# Designing a minibinder against a DUF6817 protein

The target is a DUF6817 domain-containing protein from Actinomycetes.

Target sequence: MQQFVAMLESRGARKIRHPGGDLLAHLTRVAHLLESWGADGDLCVAGLCHACYGTDEFGVDLFDSARRDELTLVIGHRAEALVYVYAACDRKHVFPQLGRQNPVEFRDRFTDTTRLMPTADLNRFMELTAANELDLVRHNTEFKEQHGHGLLDLFTRTRKLLSAAAWRDCQELLET

Starting binder: SSASPTPARQAELRALFAEFIARNRDRPDIRNQFLIWSVANGFTPDEQSFAVDLMLAWLKENGR

The two are predicted to dock like this:
């Protein structure tokens, strides 16, 4: 884990402002939260690296999504696949389907293509999503005020895709 | 948004990489050692991309 933190720092993650301090602090907290929920090593590393290609909602790119072999070399195929899927997710297309449709049609915003998403991938995607969104809820009062109700609805509809620990934290942080 | 390293800098990077390989080729954790090495050298993004290409080529040539 420390070698990945050093890599992210060398790419400027500590210099980017983010709720709760800087982007590196945010990424580290997300990885720790996933670990506290019992996530495996690949999912924890994906949490630490989830912003490497940016996201639909956060337009920073520490690595080039056209050069996926670079991040893959460092974190491995399984962790990088999770980072890619999280970054590539067209949220306006995908999020309305979560907990309402099976199979989920995943739209990749980098390639403008779609594919059906296996349930196993949905479990890991939702766990990562919960860890990231809950960190924002904890460290950004305006974000919680603007988005907390919608996030509670999302995680309620998808609670069976979340670990018990993740669902418990969702309930505790996102008003009833 | 980055340019390739200059030819002179590329030659320096190839030499640094050769030294890295000489020290590390027999390590099963060579990918982790490559990450540590590249961070320790403080490469720019263009230099890091060039070094990654060297590492990928070496891994392919050596069946790893």
């Amino acid at each position: 884990m420390q070698q990945f933190v050093a890599m992210l720092e060398s790419r400027g993650a500590r210099k980017i402002r983010h709720p709760g301090g800087d982007l590196l602090a945010h990424l580290t907290r997300v990885a720790h939260l996933l670990e506290s929920w019992g996530a495996d090593g690949d999912l924890c590393v994906a949490g630490l690296c989830h912003a490497c290609y940016g996201t639909d909602e956060f337009g920073v790119d520490l690595f080039d999504s056209a050069r996926r072999d670079e991040l893959t070399l460092v974190i491995g195929h399984r962790a990088e696949a999770l980072v890619y899927v999280y970054a590539a997710c067209d949220r306006k297309h995908v999020f309305p389907q979560l907990g309402r449709q099976n199979p989920v049609e995943f739209r990749d915003r980098f390639t403008d293509t779609t594919r059906l998403m296996p349930t196993a991938d949905l479990n890991r995607f939702m766990e990562l999503t919960a860890a990231n969104e809950l960190d924002l809820v904890r460290h950004n009062t305006e974000f919680k005020e603007q988005h907390g109700h919608g996030l509670l609805d999302l995680f309620t509809r998808t609670r069976k895709l979340l670990s018990a620990a993740a669902w418990r934290d969702c309930q505790e942080l996102l008003e009833t | 948004s980055s340019a390739s390293p200059t030819p002179a800098r590329q030659a320096e990077l190839r030499a640094l990489f050769a030294e890295f390989i000489a020290r590390n080729r027999d390590r099963p954790d060579i990918r982790n050692q490559f990450l540590i090495w590249s961070v320790a050298n403080g490469f720019t993004p263009d230099e890091q991309s060039f070094a990654v290409d060297l590492m990928l080529a070496w891994l392919k040539e050596n069946g790893r």

All structures and binding effects described here are computed predictions, with no laboratory measurement behind them.

## The binder's second helix and the edges of the site

The first candidate is N32L, in the binder's second helix, where the asparagine only grazes target Q3. It ranks higher and becomes the baseline. The leucine rests against target Q3 and M7, and covering the nonpolar methionine may explain the gain. Elsewhere, binder V39 loses contact with target A6, and binder D53 approaches the similarly charged target D69.

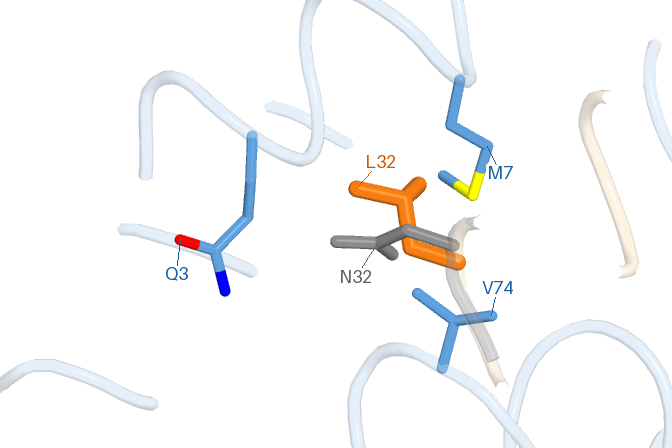
N32L, with the old side chain in gray, the new one in orange, and target Q3, M7 and V74 in blue. Here and below, any dashes link polar atoms that lie close in one sampled model; the text goes by what most predictions agree on, which may be fewer bonds.

Next come S2R and V52A. Binder S2, in a loop, has no steady contact, while V52, in the third helix, lies against target E70. The pair comes out far ahead in the prediction and is carried forward. R2 hydrogen-bonds to the backbone of target L62, despite sitting near the positive target R11, and A52 still touches E70. Binder V39 now meets target A6 and M7, and binder Q48 gains a hydrogen bond to target S10. The smaller alanine may let the helices settle better, but neither replacement can be credited alone.

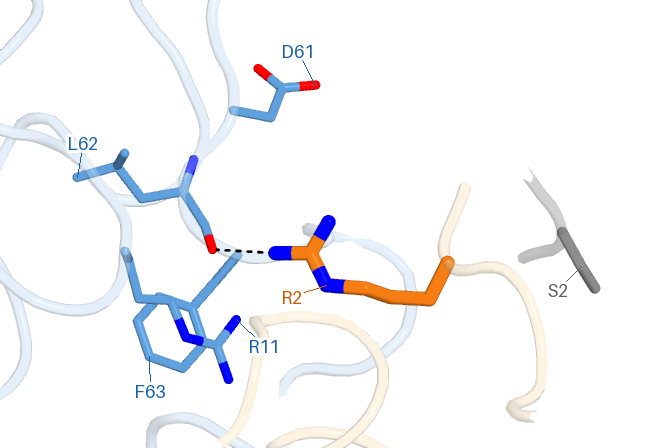
S2R beside target R11, D61, L62 and F63.

R31T and L32A shorten two neighbors that lean on target L73 and Q3, respectively. This candidate ranks far lower and is dropped. The binder can no longer be placed with confidence, possibly because its second helix loses support at both positions.

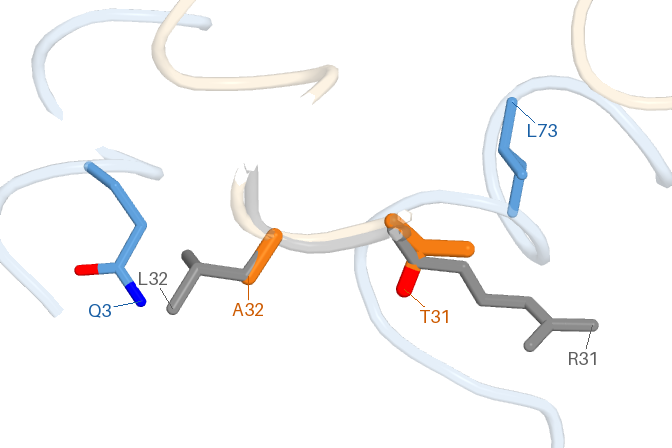
R31T and L32A overlaid on the earlier pose, with target Q3 and L73.

L32N restores asparagine where leucine touches target Q3, and F43L changes a loop residue with no lasting target contact. The result is a better predicted binder and the new baseline. N32 now hydrogen-bonds to Q3, while L43 stays off the interface. Since leucine beat asparagine earlier, neither is simply superior here. F43L might help indirectly through the binder's shape, but its effect is not isolated.

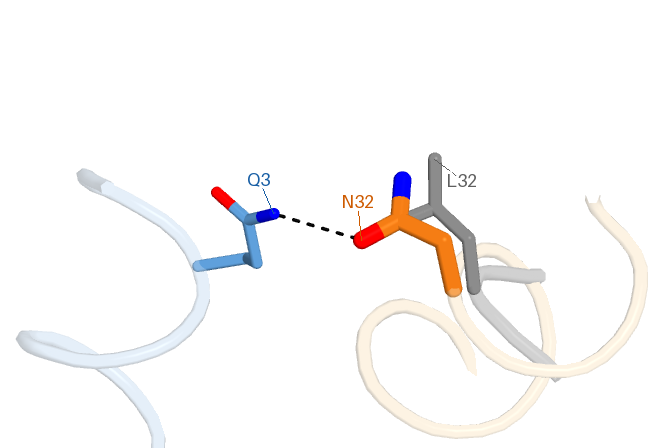
L32N next to target Q3.

## The third helix, facing target R11, R67 and E70

A52M and L56M replace an alanine that brushes target E70 and L73 and a leucine that sits on target D69 and L73. The candidate ranks about the same, so the baseline stays. M52 makes fuller contact with E70 and L73, and M56 keeps the leucine's partners. Binder Q48 also reaches target M7, but binder D53 ends up near target E70, where repulsion may offset the added packing.

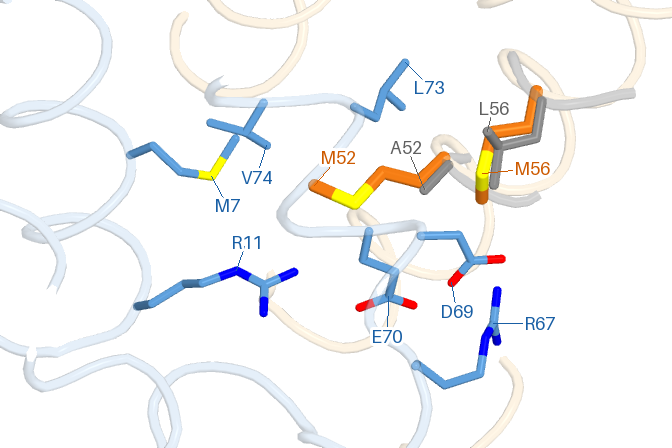
A52M and L56M with nearby target residues, including D69, E70 and L73.

S49D and D53P alter two polar contacts: the serine's hydrogen bond to target E70 and the aspartate's salt bridge with target R67. Together they underperform by a wide margin in silico. D49 forms a salt bridge with target R11 but lies close to the negative E70, and P53 hardly reaches R67 or E70. Charge repulsion could contribute, as could proline, which lacks the backbone NH needed for helical hydrogen bonding.

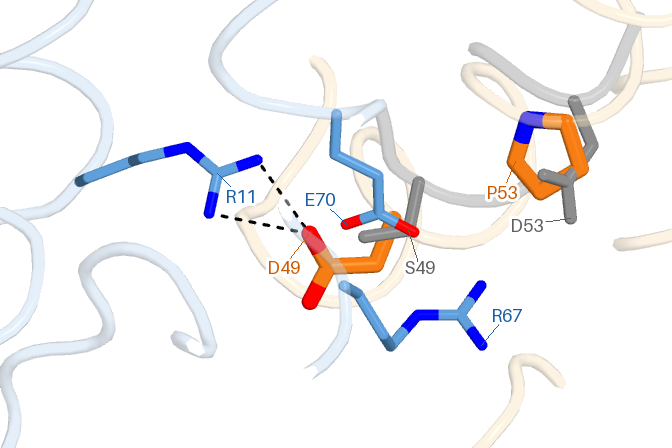
S49D and D53P with target R11, R67 and E70.

Q48S shortens a glutamine that hydrogen-bonds to target S10 and R11 and also lies along R11. It ranks lower. Serine keeps only a glancing contact with R11, so although polar, it is probably too short to bridge the gap.

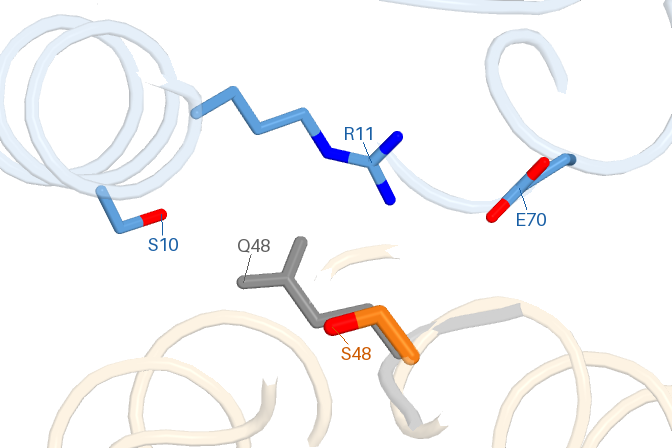
Q48S near target S10, R11 and E70.

Q48D puts a negative charge in place of the same glutamine, with its bonds to target S10 and R11. This is a far poorer predicted binder, and no reliable bound arrangement emerges. An acid near an arginine looks attractive, but aspartate is shorter, has no side-chain hydrogen-bond donor, and may be repelled by target E70.

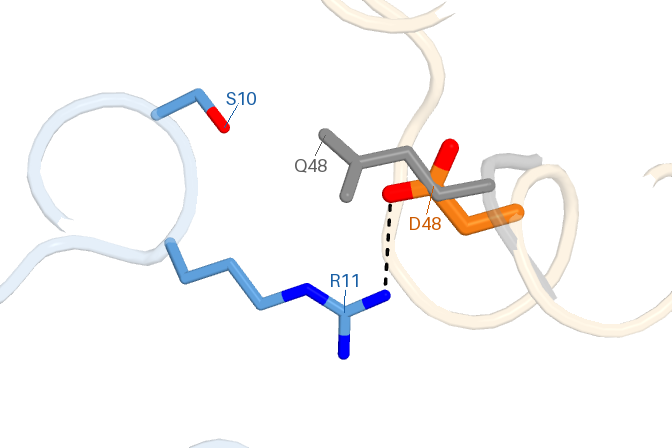
Q48D with target S10 and R11.

P45E replaces a proline early in the third helix that rests on target R11. It comes out far behind in the prediction. The glutamate still touches R11, without a salt bridge, so the contacts do not explain the drop. Proline's rigidity may help shape this end of the helix.

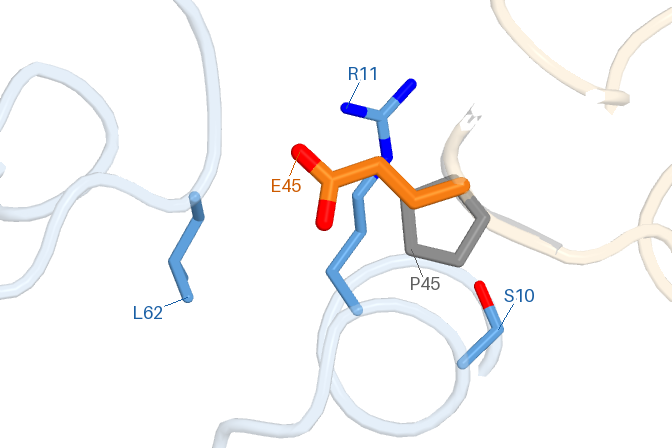
P45E beside target S10, R11 and L62.

D53S removes the charge that pairs with target R67. The ranking is essentially unchanged, and the baseline is kept. Serine makes no steady target contact, which suggests that the salt bridge is dispensable. Surface ion pairs often add little because water solvates both partners well.

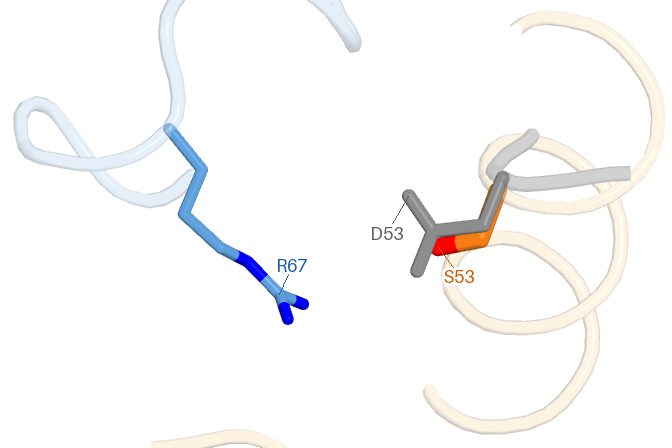
D53S opposite target R67.

S49N and D53W revisit the hydrogen bond to target E70 and the salt bridge with target R67. The pair underperforms in silico. N49 hydrogen-bonds to target R11, W53 hydrogen-bonds to E70, and both press against E70, while binder P45 picks up target D61. These new contacts do not account for the loss, though crowding a charged group could cost it hydration.

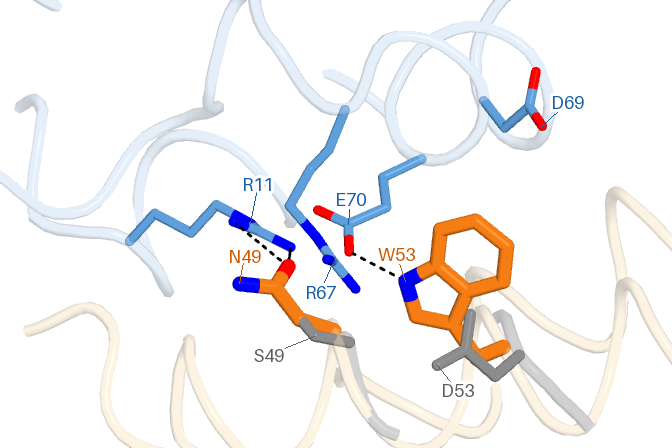
S49N and D53W among target R11, R67, D69 and E70.

R2S removes the positive charge near target R11, and Q48W replaces the glutamine bonded to target S10 and R11. The candidate comes out roughly level and is not adopted. S2 has no steady contact, while the tryptophan lies against target F63, E70 and V74. Its broad ring may make up for the lost hydrogen bonds, although the change at position 2 clouds that reading.

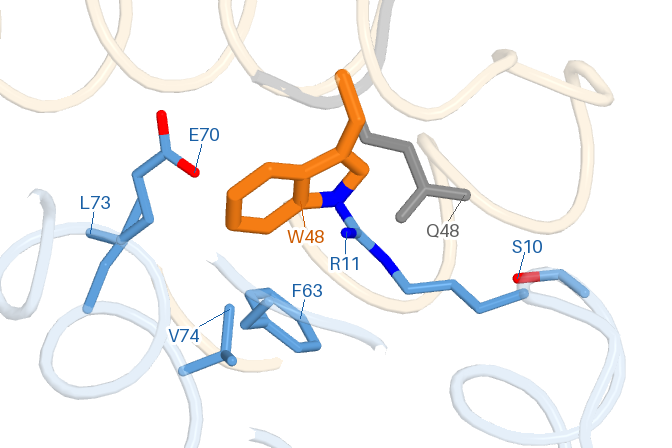
Q48W with surrounding target residues, including S10, R11, F63, E70 and V74.

## Around target M7, L73 and V74

V39Y enlarges a valine that touches target A6 and M7, while D53Q neutralizes the partner of target R67. This candidate ranks far lower. Y39 contacts A6, M7 and also target S10, and Q53 hydrogen-bonds to target E70. Because D53S loses the salt bridge harmlessly, the tyrosine's bulk is the likelier cause, but Q53 cannot be cleared.

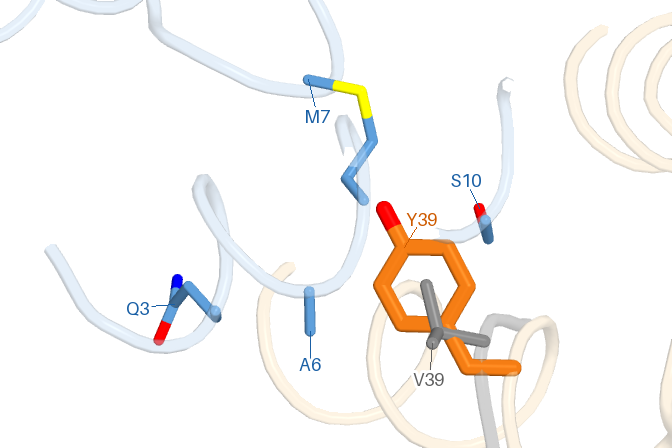
V39Y against target Q3, A6, M7 and S10.

F34V trims a ring resting on target L73, and Q48D again replaces the glutamine that bonds to target S10 and R11. The combination falls far behind in the prediction, and its placement on the target is uncertain. Q48D does this by itself, so little can be concluded about F34V.

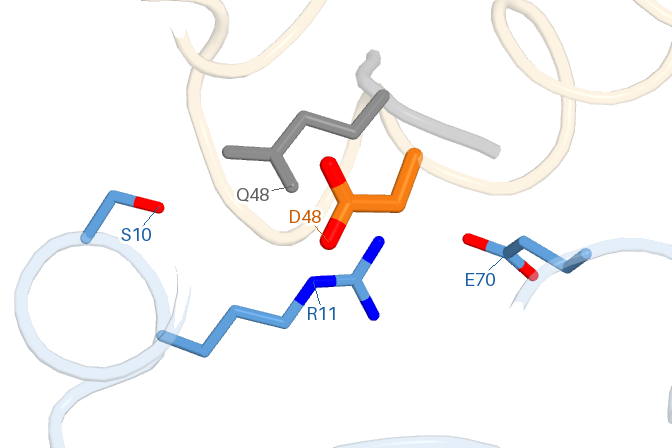
Q48D overlaid on the earlier pose, with target S10, R11 and E70.

N41E changes a residue with no steady target contact, and L56M changes one lying on target D69 and L73. They perform about as well as the baseline in silico and are not kept. E41 finds no partner and M56 retains both contacts, again suggesting that methionine can stand in for leucine there.

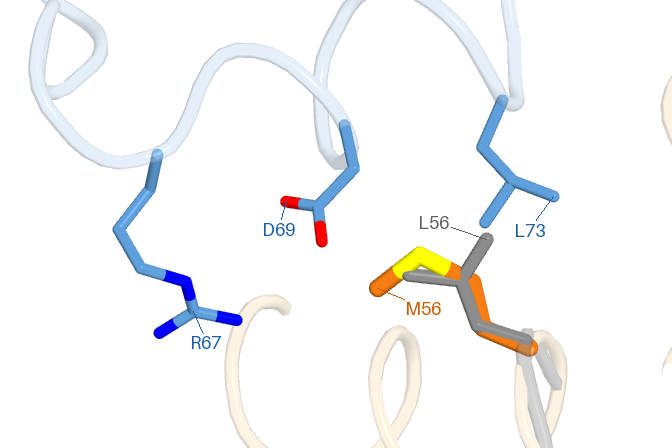
L56M near target R67, D69 and L73.

L35V shortens a leucine nestled among target Q3, F4, M7 and V74, while S49T adds a methyl group to the serine bonded to target E70. The ranking barely moves, leaving the baseline in place. V35 loses F4 but keeps its other partners, and T49 preserves the hydrogen bond while packing against E70. Both replacements may be mild, or their effects may cancel.

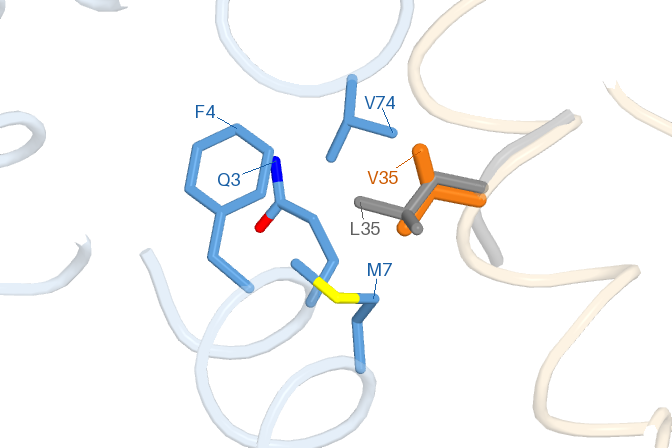
L35V among target Q3, F4, M7 and V74.

L35M changes that same leucine, and P45Y replaces the proline on target R11. The result is a poorer predicted binder. M35 keeps all the leucine's partners, whereas Y45 contacts target L62 instead of R11, and binder R2 is no longer close to R11. Given the P45E result, losing proline is the more plausible cause, though this pair does not prove it.

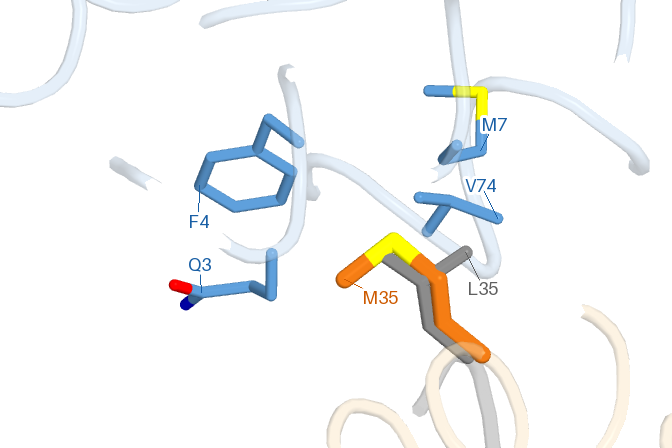
L35M with target Q3, F4, M7 and V74.

L35A cuts the side chain that meets target Q3, F4, M7 and V74 down to a methyl group. It ranks lower. Alanine reaches only V74, probably leaving this largely hydrophobic patch underfilled.

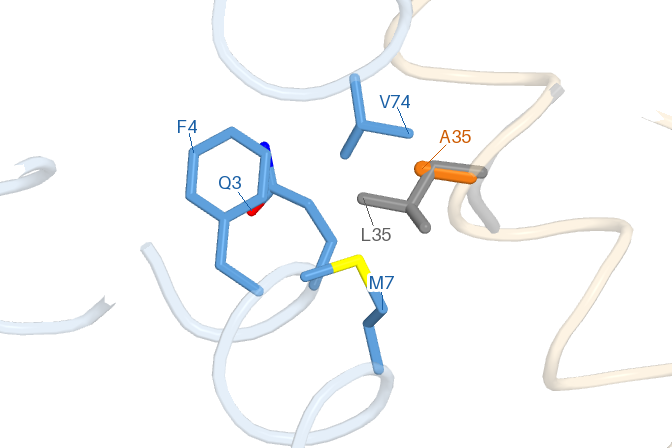
L35A facing target Q3, F4, M7 and V74.

## The whole interface

The best design is the baseline set by L32N and F43L. It differs from the start by S2R, F43L and V52A, ranks far higher, and has a confidently predicted interface.

Final binder: SRASPTPARQAELRALFAEFIARNRDRPDIRNQFLIWSVANGLTPDEQSFAADLMLAWLKENGR

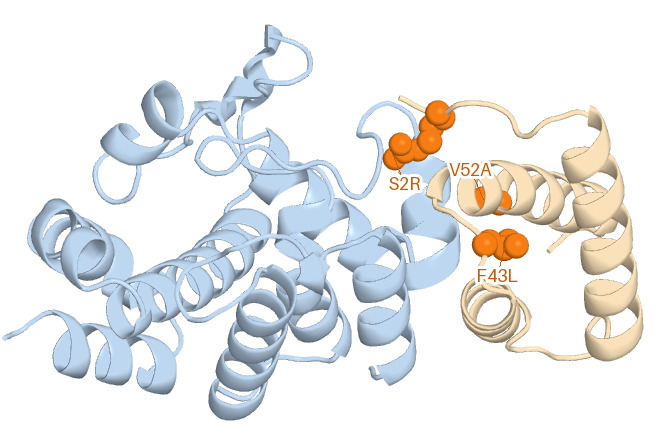
The final complex, with the target in pale blue, the binder in pale orange, and side chains that differ from the start as orange spheres.

The predictions favor a nonpolar center with polar contacts alongside it. Binder position 35 needs a hydrophobic side chain larger than alanine to span target M7 and V74. A compact V39 covers target A6 and M7, while binder R31, F34, M55 and L56 gather around target L73, though their individual contributions remain untested.

Along the binder's third helix, the predictions favor proline at 45 and a side chain with reach at 48: glutamine to bond with target S10 and R11, or possibly tryptophan to pack nearby. A small hydroxyl residue at 49 suits target E70. Positions 52 and 56 appear to accept methionine, and the salt bridge from 53 seems optional.

The clearest things to avoid are aspartate or serine at 48, glutamate at 45 and alanine at 35, so the nearby target R11 is no reason by itself to add an acid. Paired replacements also argue, less firmly, against proline at 53, bulky aromatics at 39 or 53, and shortening 31 and 32 together.